The binder covers a patch of loops, strands and helix on an Rrf2 family transcriptional regulator from Candidatus Falkowbacteria, a surface that mixes charged side chains with small nonpolar ones.

The target's sequence is: MFQISAKTDYGLLIMLELARHTDQVVPLSPLAKRLKVSSPYLSQIANHLQKAGLIISREGSGGGYTLARPASKIEVMSVLEALSGEMKVRCTHSGGACPHFRDCGLKSAWPILIDDIKLSLSKRTLSSLLKQTI

The starting antibody Fv is: VH: EVQLVESGGGLVQPGGSLRLSCEASEITSNNYSMNWVRQAPGKGLEWVSIIDFKNYIDYADSVKGRFTISRDNSKNTMYLQMNSLRAEDTAVYYCARDLYPGTPGFWGQGTLVTVSS VL: QSVLTQPPSVSAAPGQKVTISCSGSSSNIGRYFVSWYQQLPGTAPKLLIYDNNKRASGIPDRFSGSKSGTSATLGITGLQTGDEADYYCGTYDEDIEGDVFGGGTKLTVL

Predicted complex (target, then binder):
């Protein structure tokens, strides 16, 4: 079935940490210590989130990150796509490269199923997810 | 230093339309959010709309469905298309660039929109 | 009418100090960074303070900001006649789901 990568999991944890501290610039090294991962690894994940426009780096001795917009305006699906790319199945996104494409009874069903999953996830904001993790 | 110049204001009848432009004087290395903020005569500041460098867009409830913000990066220009204008939309409209999210740090001089019969 | 409440006016003599309050709630000042703006007569607003208490570039250190609970304060010392302006606080409000400004405070320097 679907699996969440370590990169995606840590990326969500970064986003949730920032969402808890909306009136401060949040350094990532305390979070890296708590999660027992290297600071460079967490910084690489933060770079992906920043390139996606979800977080902003703040420089200086009190440096760190803030959210690019309020947590209630950040869809969880946007975080997932920034870290793992667009959700797709091999048959529909490989241009019919599946060996069963011509005869596959699911070729018209997979786009519908993927769209339903995307729609359900897009209803979740970072703010709503934060309430669930208390 | 970034300079922002608004244009496109004027007198328009209720129900009419106007398009405002905000031209930036230079390209910067950081893509921060751009805002429209308005000020009715003798009144305070009111946030109107925001667009960021990934085209995340939001509007104040008072203008949702009537106003559309957009950006043309090749011209360093932001736009506000204002439709179905009402008398309460009469204001000086400022474009403003965020220093950080929710903190407009660089402001233009504004353009006046008057909605009157 | 703003969810951020400021006194309509304050006044003081040149050389004195003044504070301008901004009262909000847990949905705004209590949770989000506060900024302060100066609007000189006939001009655009100018950022004075961001991140509750940090001065914007080029702002003299006689301007200061602070925040406690759901209230914020702009402090101005060594008042000059050129400080006569309208002053606004600004922040995000999660219930409105948008940026909000205070109603403004007119500073008169007598």
């Amino acid at each position: 079935m679907f699996q969440i990568s370590a990169k995606t999991d840590y990326g969500l944890l970064i986003m949730l940490e920032l969402a808890r501290h909306t009136d401060q610039v949040v350094p990532l090294s305390p979070l890296a210590k708590r999660l027992k991962v290297s600071s460079p690894y967490l910084s690489q994940i933060a770079n992906h989130l920043q390139k996606a426009g979800l977080i902003i780096s703040r420089e200086g001795s009190g440096g760190g990150y803030t959210l690019a917009r309020p947590a209630s305006k950040i869809e969880v699906m946007s975080v997932l796509e920034a870290l793992s790319g667009e959700m797709k199945v091999r048959c529909t996104h490989s241009g019919g490269a599946c060996p069963h494409f011509r005869d596959c009874g699911l070729k018209s069903a997979w786009p519908i199923l993927i769209d339903d999953i995307k729609l359900s996830l897009s209803k979740r904001t970072l703010s709503s997810l934060l309430k669930q993790t208390i | 230093e970034v300079q922002l110049v608004e244009s496109g204001g004027g007198l328009v009848q209720p129900g009419g339309s106007l398009r405002l432009s905000c031209e930036a004087s230079e390209i910067t290395s950081n893509n921060y959010s751009m805002n429209w903020v308005r000020q009715a005569p003798g009144k305070g500041l009111e946030w109107v709309s925001i667009i960021d460098f990934k085209n995340y867009i939001d509007y104040a409830d008072s203008v949702k469905g009537r106003f559309t913000i957009s950006r043309d990066n090749s011209k360093n220009t932001m736009y506000l298309q204002m439709n179905s204008l009402r008398a309460e939309d009469t204001a000086v409209y400022y474009c403003a660039r965020d220093l950080y999210p929710g903190t407009p740090g660089f402001w233009g001089q504004g353009t006046l929109v008057t909605v009157s019969s | 009418q703003s969810v951020l409440t400021q006194p309509p006016s304050v006044s003081a003599a040149p050389g004195q100090k003044v504070t301008i309050s901004c009262s909000g709630s847990s949905s705004n000042i209590g949770r989000y960074f506060v900024s302060w703006y100066q609007q000189l007569p006939g001009t655009a607003p100018k950022l004075l303070i961001y991140d509750n208490n940090k001065r914007a570039s080029g702002i003299p250190d006689r301007f200061s900001g602070s925040k406690s609970g759901t209230s914020a304060t702009l402090g101005i010392t060594g008042l000059q006649t050129g400080d006569e302006a309208d002053y606004y606080c600004g922040t995000y409000d999660e219930d409105i789901e948008g940026d909000v400004f205070g109603g403004g405070t007119k500073l008169t320097v007598l």

Binder residues carry H: or L: for the heavy or light chain and are numbered sequentially along each; target residues have no prefix. All structures and outcomes here are computed, and none has been measured. Each trial mutates the template, meaning the best design so far.

What does H:Y100R/L:A56P/L:I96L do, when H:Tyr100 in CDR-H3 lies against Arg58 and the other two residues have no regular contact with the target? The result is a large predicted loss, with no reliable binding pose. An arginine facing Arg58 could be repelled, but this trial cannot separate the three mutations.

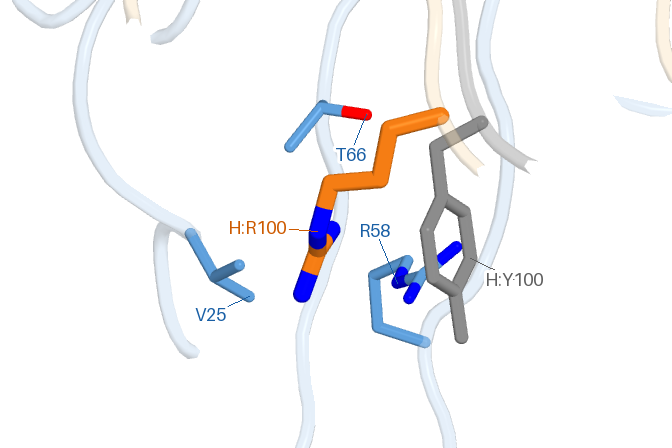
H:Y100R near Val25, Arg58 and Thr66, with the old side chain gray, the new one orange and target residues blue. These views use one predicted model apiece and draw its polar contacts as dashes; the text goes by what most predictions agree on, which may be fewer bonds.

How does H:F53R/H:Y56M/L:Y32E fare, replacing rings that touch Gly53, the Arg69 and Lys73 pair, and Thr22, respectively? It is predicted to diminish binding sharply. The antibody cannot be placed with confidence, perhaps because three broad contact surfaces go at once.

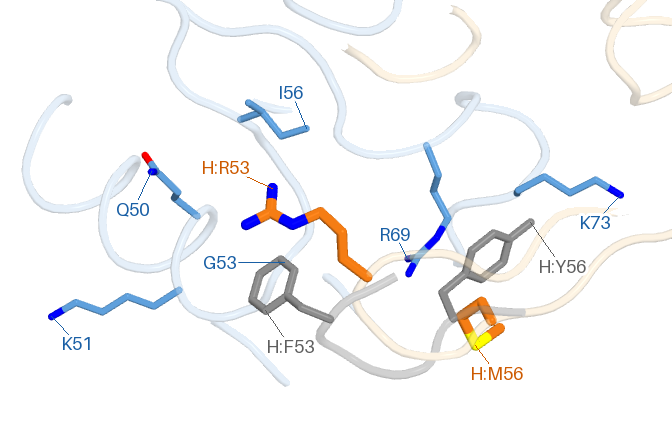
H:Y56M and H:F53R, with target residues including Gly53, Arg69 and Lys73.

In CDR-L3, L:Tyr92 rests on Pro70. What follows from L:Y92W? A large predicted loss follows, leaving no dependable pose. Aromatic rings generally pair well with proline, but the bigger indole may not fit in these surroundings.

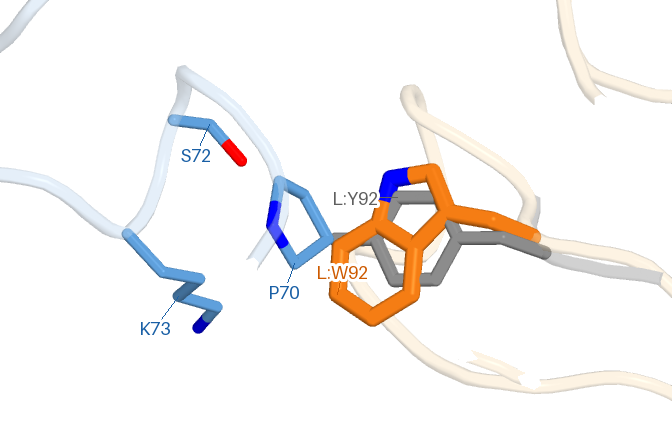
L:Y92W beside Pro70, Ser72 and Lys73.

What happens when H:Y100R alone replaces the tyrosine next to Arg58? Again the predicted loss is large and the pose unresolved. This mutation is enough to do the damage, plausibly by setting two positive charges side by side.

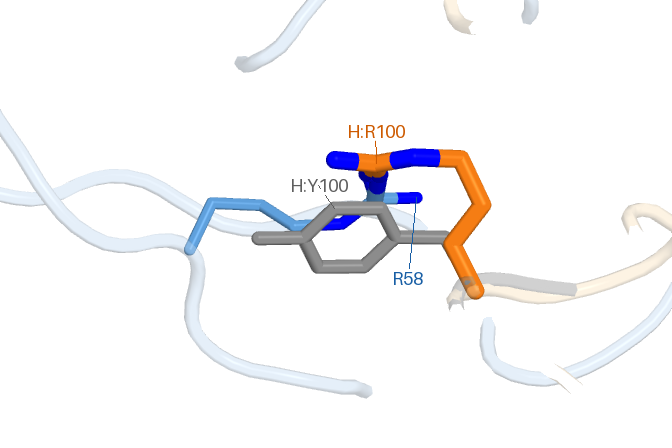
H:Y100R next to Arg58.

H:Asn31 in CDR-H1 makes no lasting contact with the target. Does H:N31K matter? Predicted binding is about the same, and the template stays. The lysine finds no partner either, which probably explains the indifference.

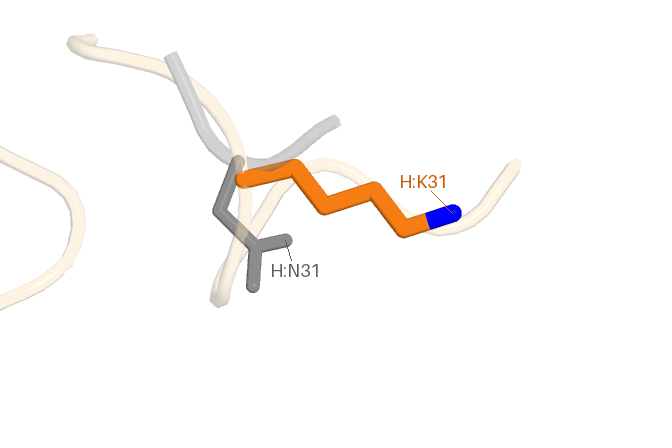
H:N31K, with no target residue close enough to show.

What comes of L:Y32F/L:F33N/L:D51E, where L:Tyr32 touches Thr22, L:Phe33 covers Asp23 and Gln24, and L:Asp51 forms a salt bridge with Arg58? Binding is predicted to diminish greatly, and no trustworthy pose emerges. Losing the ring of L:Phe33 or lengthening the acid could each disturb the fit, though neither is tested alone.

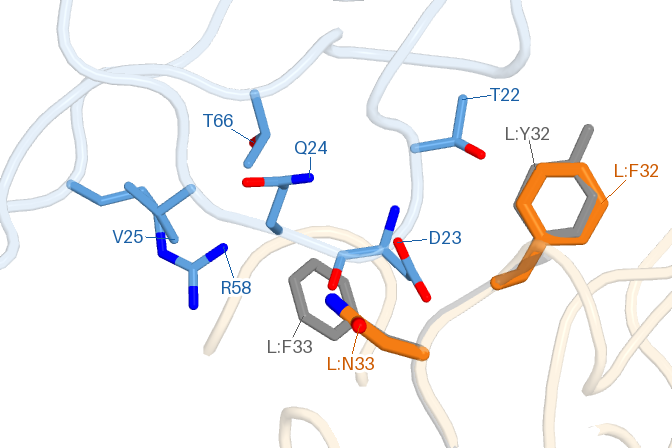
L:F33N and L:Y32F laid onto the template's pose, near Thr22, Asp23 and Gln24.

H:Lys54 touches Ala52 and hydrogen-bonds to the backbone of Lys51, while L:Tyr32 and L:Tyr92 meet Thr22 and Pro70. Where does H:K54G/L:Y32Q/L:Y92W lead? It leads to a large predicted loss and an uncertain placement. L:Y92W already fares badly alone on this template, so the cost of the other two is unknown.

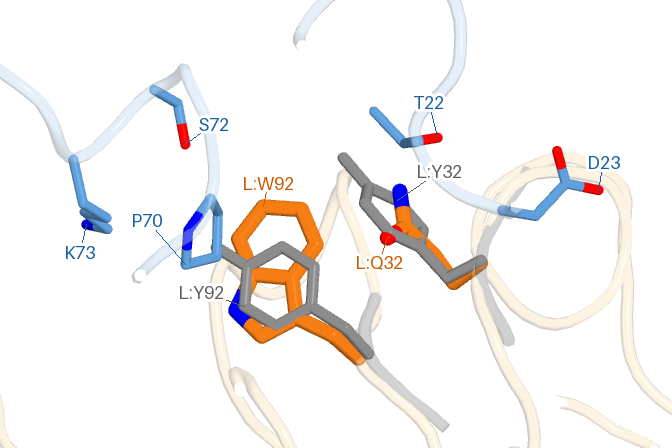
L:Y92W and L:Y32Q, with Thr22, Pro70 and Lys73 among their neighbors.

What is the effect of H:D58Y/L:F33S/L:Y92R, at residues that respectively form a salt bridge with Lys73, cover Asp23 and Gln24, and lean on Pro70? The predicted loss is severe, with no settled pose. Removing an acid while adding an arginine near a basic patch is one plausible cause, and giving up two rings is another.

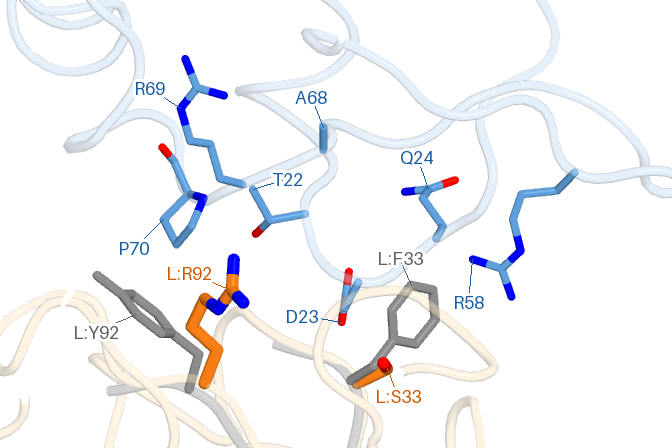
L:F33S and L:Y92R overlaid on the template's pose, near Asp23, Gln24 and Pro70.

How does H:Y100Q, which is polar but uncharged, compare with the tyrosine against Arg58? It too is predicted to diminish binding sharply, without a credible pose. Charge repulsion therefore cannot explain every loss here; a long, flexible side chain may also be a poor substitute.

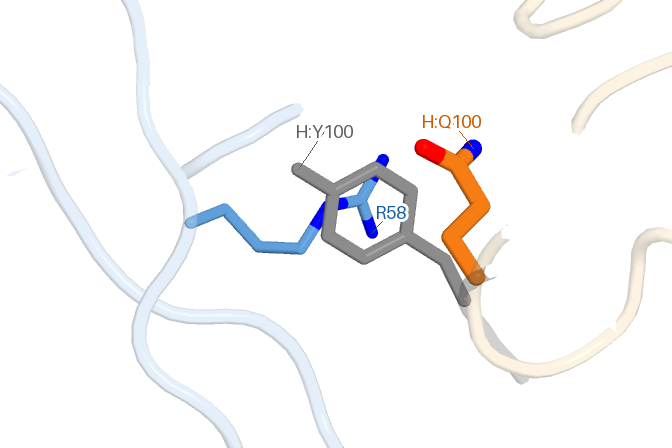
H:Y100Q facing Arg58.

And what of H:Y100N, a shorter amide in place of that same ring beside Arg58? Predicted binding holds roughly level, so the template keeps its tyrosine. The asparagine touches Arg58 and hydrogen-bonds to it. A ring is apparently not essential, and the compact amide may line up where glutamine does not.

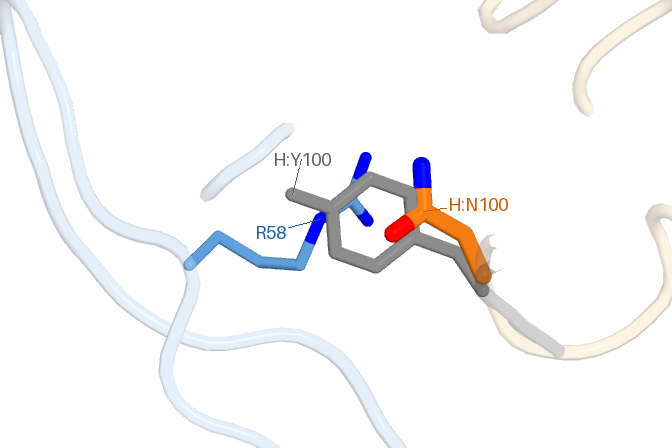
H:Y100N alongside Arg58.

L:Glu94 in CDR-L3 has no consistent target contact. What does L:E94A change? It brings a large predicted loss, and the pose becomes unreliable. Contacts do not explain this, though the acid may support the loop's shape or its overall charge.

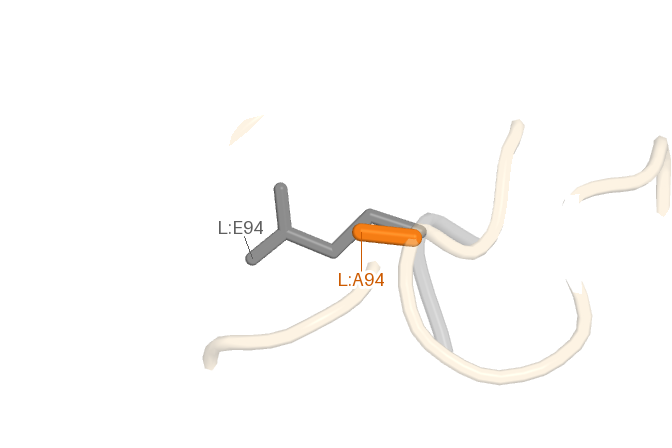
L:E94A, with no target residue near enough to draw.

What does H:P101T/H:G102H/L:Y92W yield, given that H:Pro101 touches Ile56 and Ala68, H:Gly102 has no regular partner, and L:Tyr92 sits on Pro70? It yields a predicted gain and becomes the template. H:Thr101 hydrogen-bonds to the backbone of Leu67 and Ala68 and lies against Ala68 and Arg69. H:His102 meets Pro70, and L:Trp92 spans Pro70 and Lys73, while H:Lys54 loses its bond to Lys51. Since the tryptophan is costly alone, the altered CDR-H3 may help accommodate it, but no single mutation can take the credit.

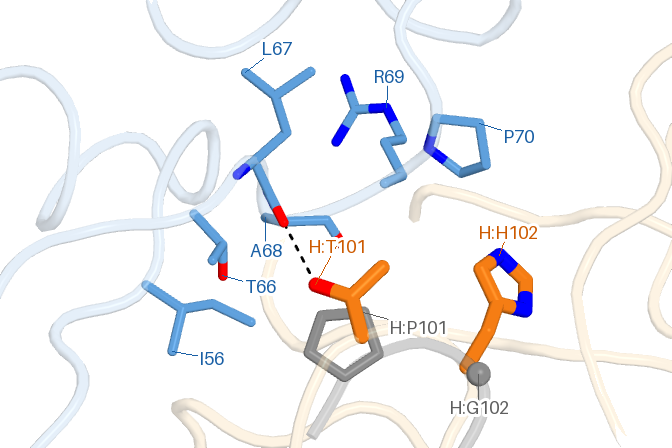
H:P101T and H:G102H, with target residues including Leu67, Ala68, Arg69 and Pro70.

What happens when H:T101M replaces the threonine that bonds to the backbone of Leu67 and Ala68 and touches Ala68 and Arg69? There is no appreciable predicted change, and the threonine stays. Methionine gives up the hydrogen bonds but contacts Ala68, Arg69 and Pro70, while L:Lys54 comes near the like-charged Arg58. Broader packing may make up for the lost bonds.

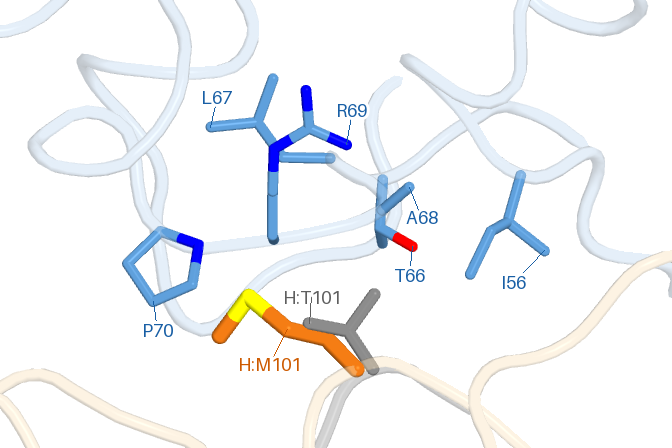
H:T101M near Leu67, Ala68, Arg69 and Pro70.

In this template H:Tyr100 touches Ile56 and Arg58, L:Phe33 covers Asp23 and Gln24, and L:Glu97 lies against Lys73 in a salt bridge. How does H:Y100G/L:F33Y/L:E97L turn out? Binding is predicted to diminish steeply, with no convincing pose. Deleting a side chain beside Arg58 and an acid beside Lys73 could both hurt, and the added hydroxyl cannot be judged separately.

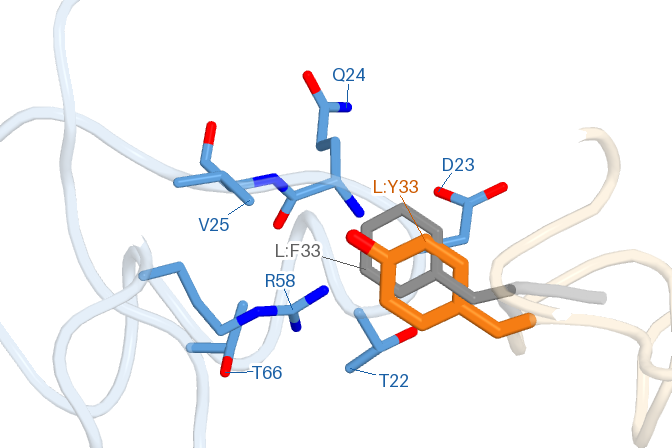
L:F33Y, with Asp23 and Gln24 among the surrounding target residues.

What does H:D58P do at the aspartate that pairs with Lys73? It causes a large predicted loss and leaves the pose in doubt. Proline cannot form the salt bridge and may also distort the backbone of CDR-H2.

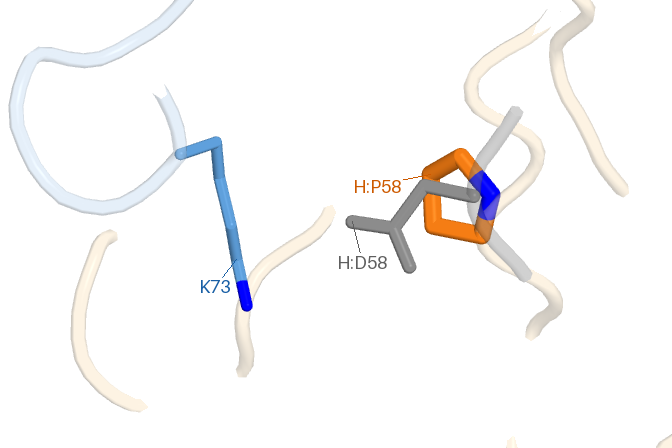
H:D58P beside Lys73.

What if L:E94D shortens the glutamate that still lacks a regular target partner? It is predicted to boost binding and is carried forward. The aspartate makes no lasting contact either, and H:Tyr56 and L:Glu97 lose their packing against Lys73, so contacts do not account for the gain. Together with the alanine result, it suggests that an acid here helps indirectly.

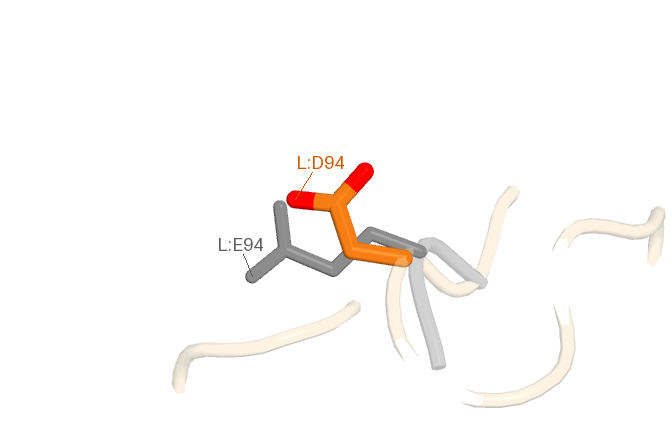
L:E94D, with no target residue within drawing range.

The best design overall carries H:P101T/H:G102H/L:Y92W/L:E94D. It shows a large predicted gain over the start, although its modelled interface is only moderately confident.

Its sequence is: VH: EVQLVESGGGLVQPGGSLRLSCEASEITSNNYSMNWVRQAPGKGLEWVSIIDFKNYIDYADSVKGRFTISRDNSKNTMYLQMNSLRAEDTAVYYCARDLYTHTPGFWGQGTLVTVSS VL: QSVLTQPPSVSAAPGQKVTISCSGSSSNIGRYFVSWYQQLPGTAPKLLIYDNNKRASGIPDRFSGSKSGTSATLGITGLQTGDEADYYCGTWDDDIEGDVFGGGTKLTVL

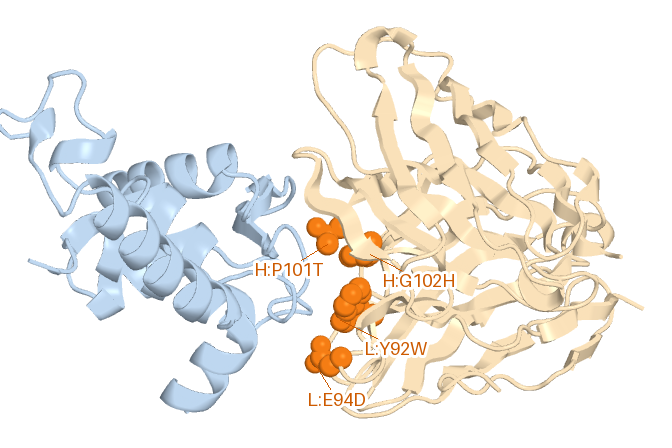
The final complex, with the target pale blue, the binder pale orange and side chains that differ from the start as orange spheres.

The predictions favor acids opposite the target's basic residues: H:Asp52 at Arg69, H:Asp58 and L:Glu97 at Lys73, and L:Asp51 at Arg58, with L:Lys67 answering Asp23. Rings supply much of the packing, with H:Phe53 over Gly53, Ile56 and Ala68, H:Tyr56 on Arg69, and L:Tyr32 and L:Phe33 along Thr22 to Gln24. H:Lys54 and L:Arg31 add hydrogen bonds to the target's backbone. Most of these residues are changed only in groups or not at all, so their individual worth is uncertain.

At Pro70, the predictions favor H:His102 and L:Trp92 together, accompanied by threonine or methionine at H:101. They also prefer tyrosine or asparagine at H:100 and an acid at L:94, ideally aspartate. They argue against arginine or glutamine at H:100, proline at H:58, alanine at L:94, tryptophan at L:92 without the CDR-H3 mutations, and stripping several rings or salt bridges at once.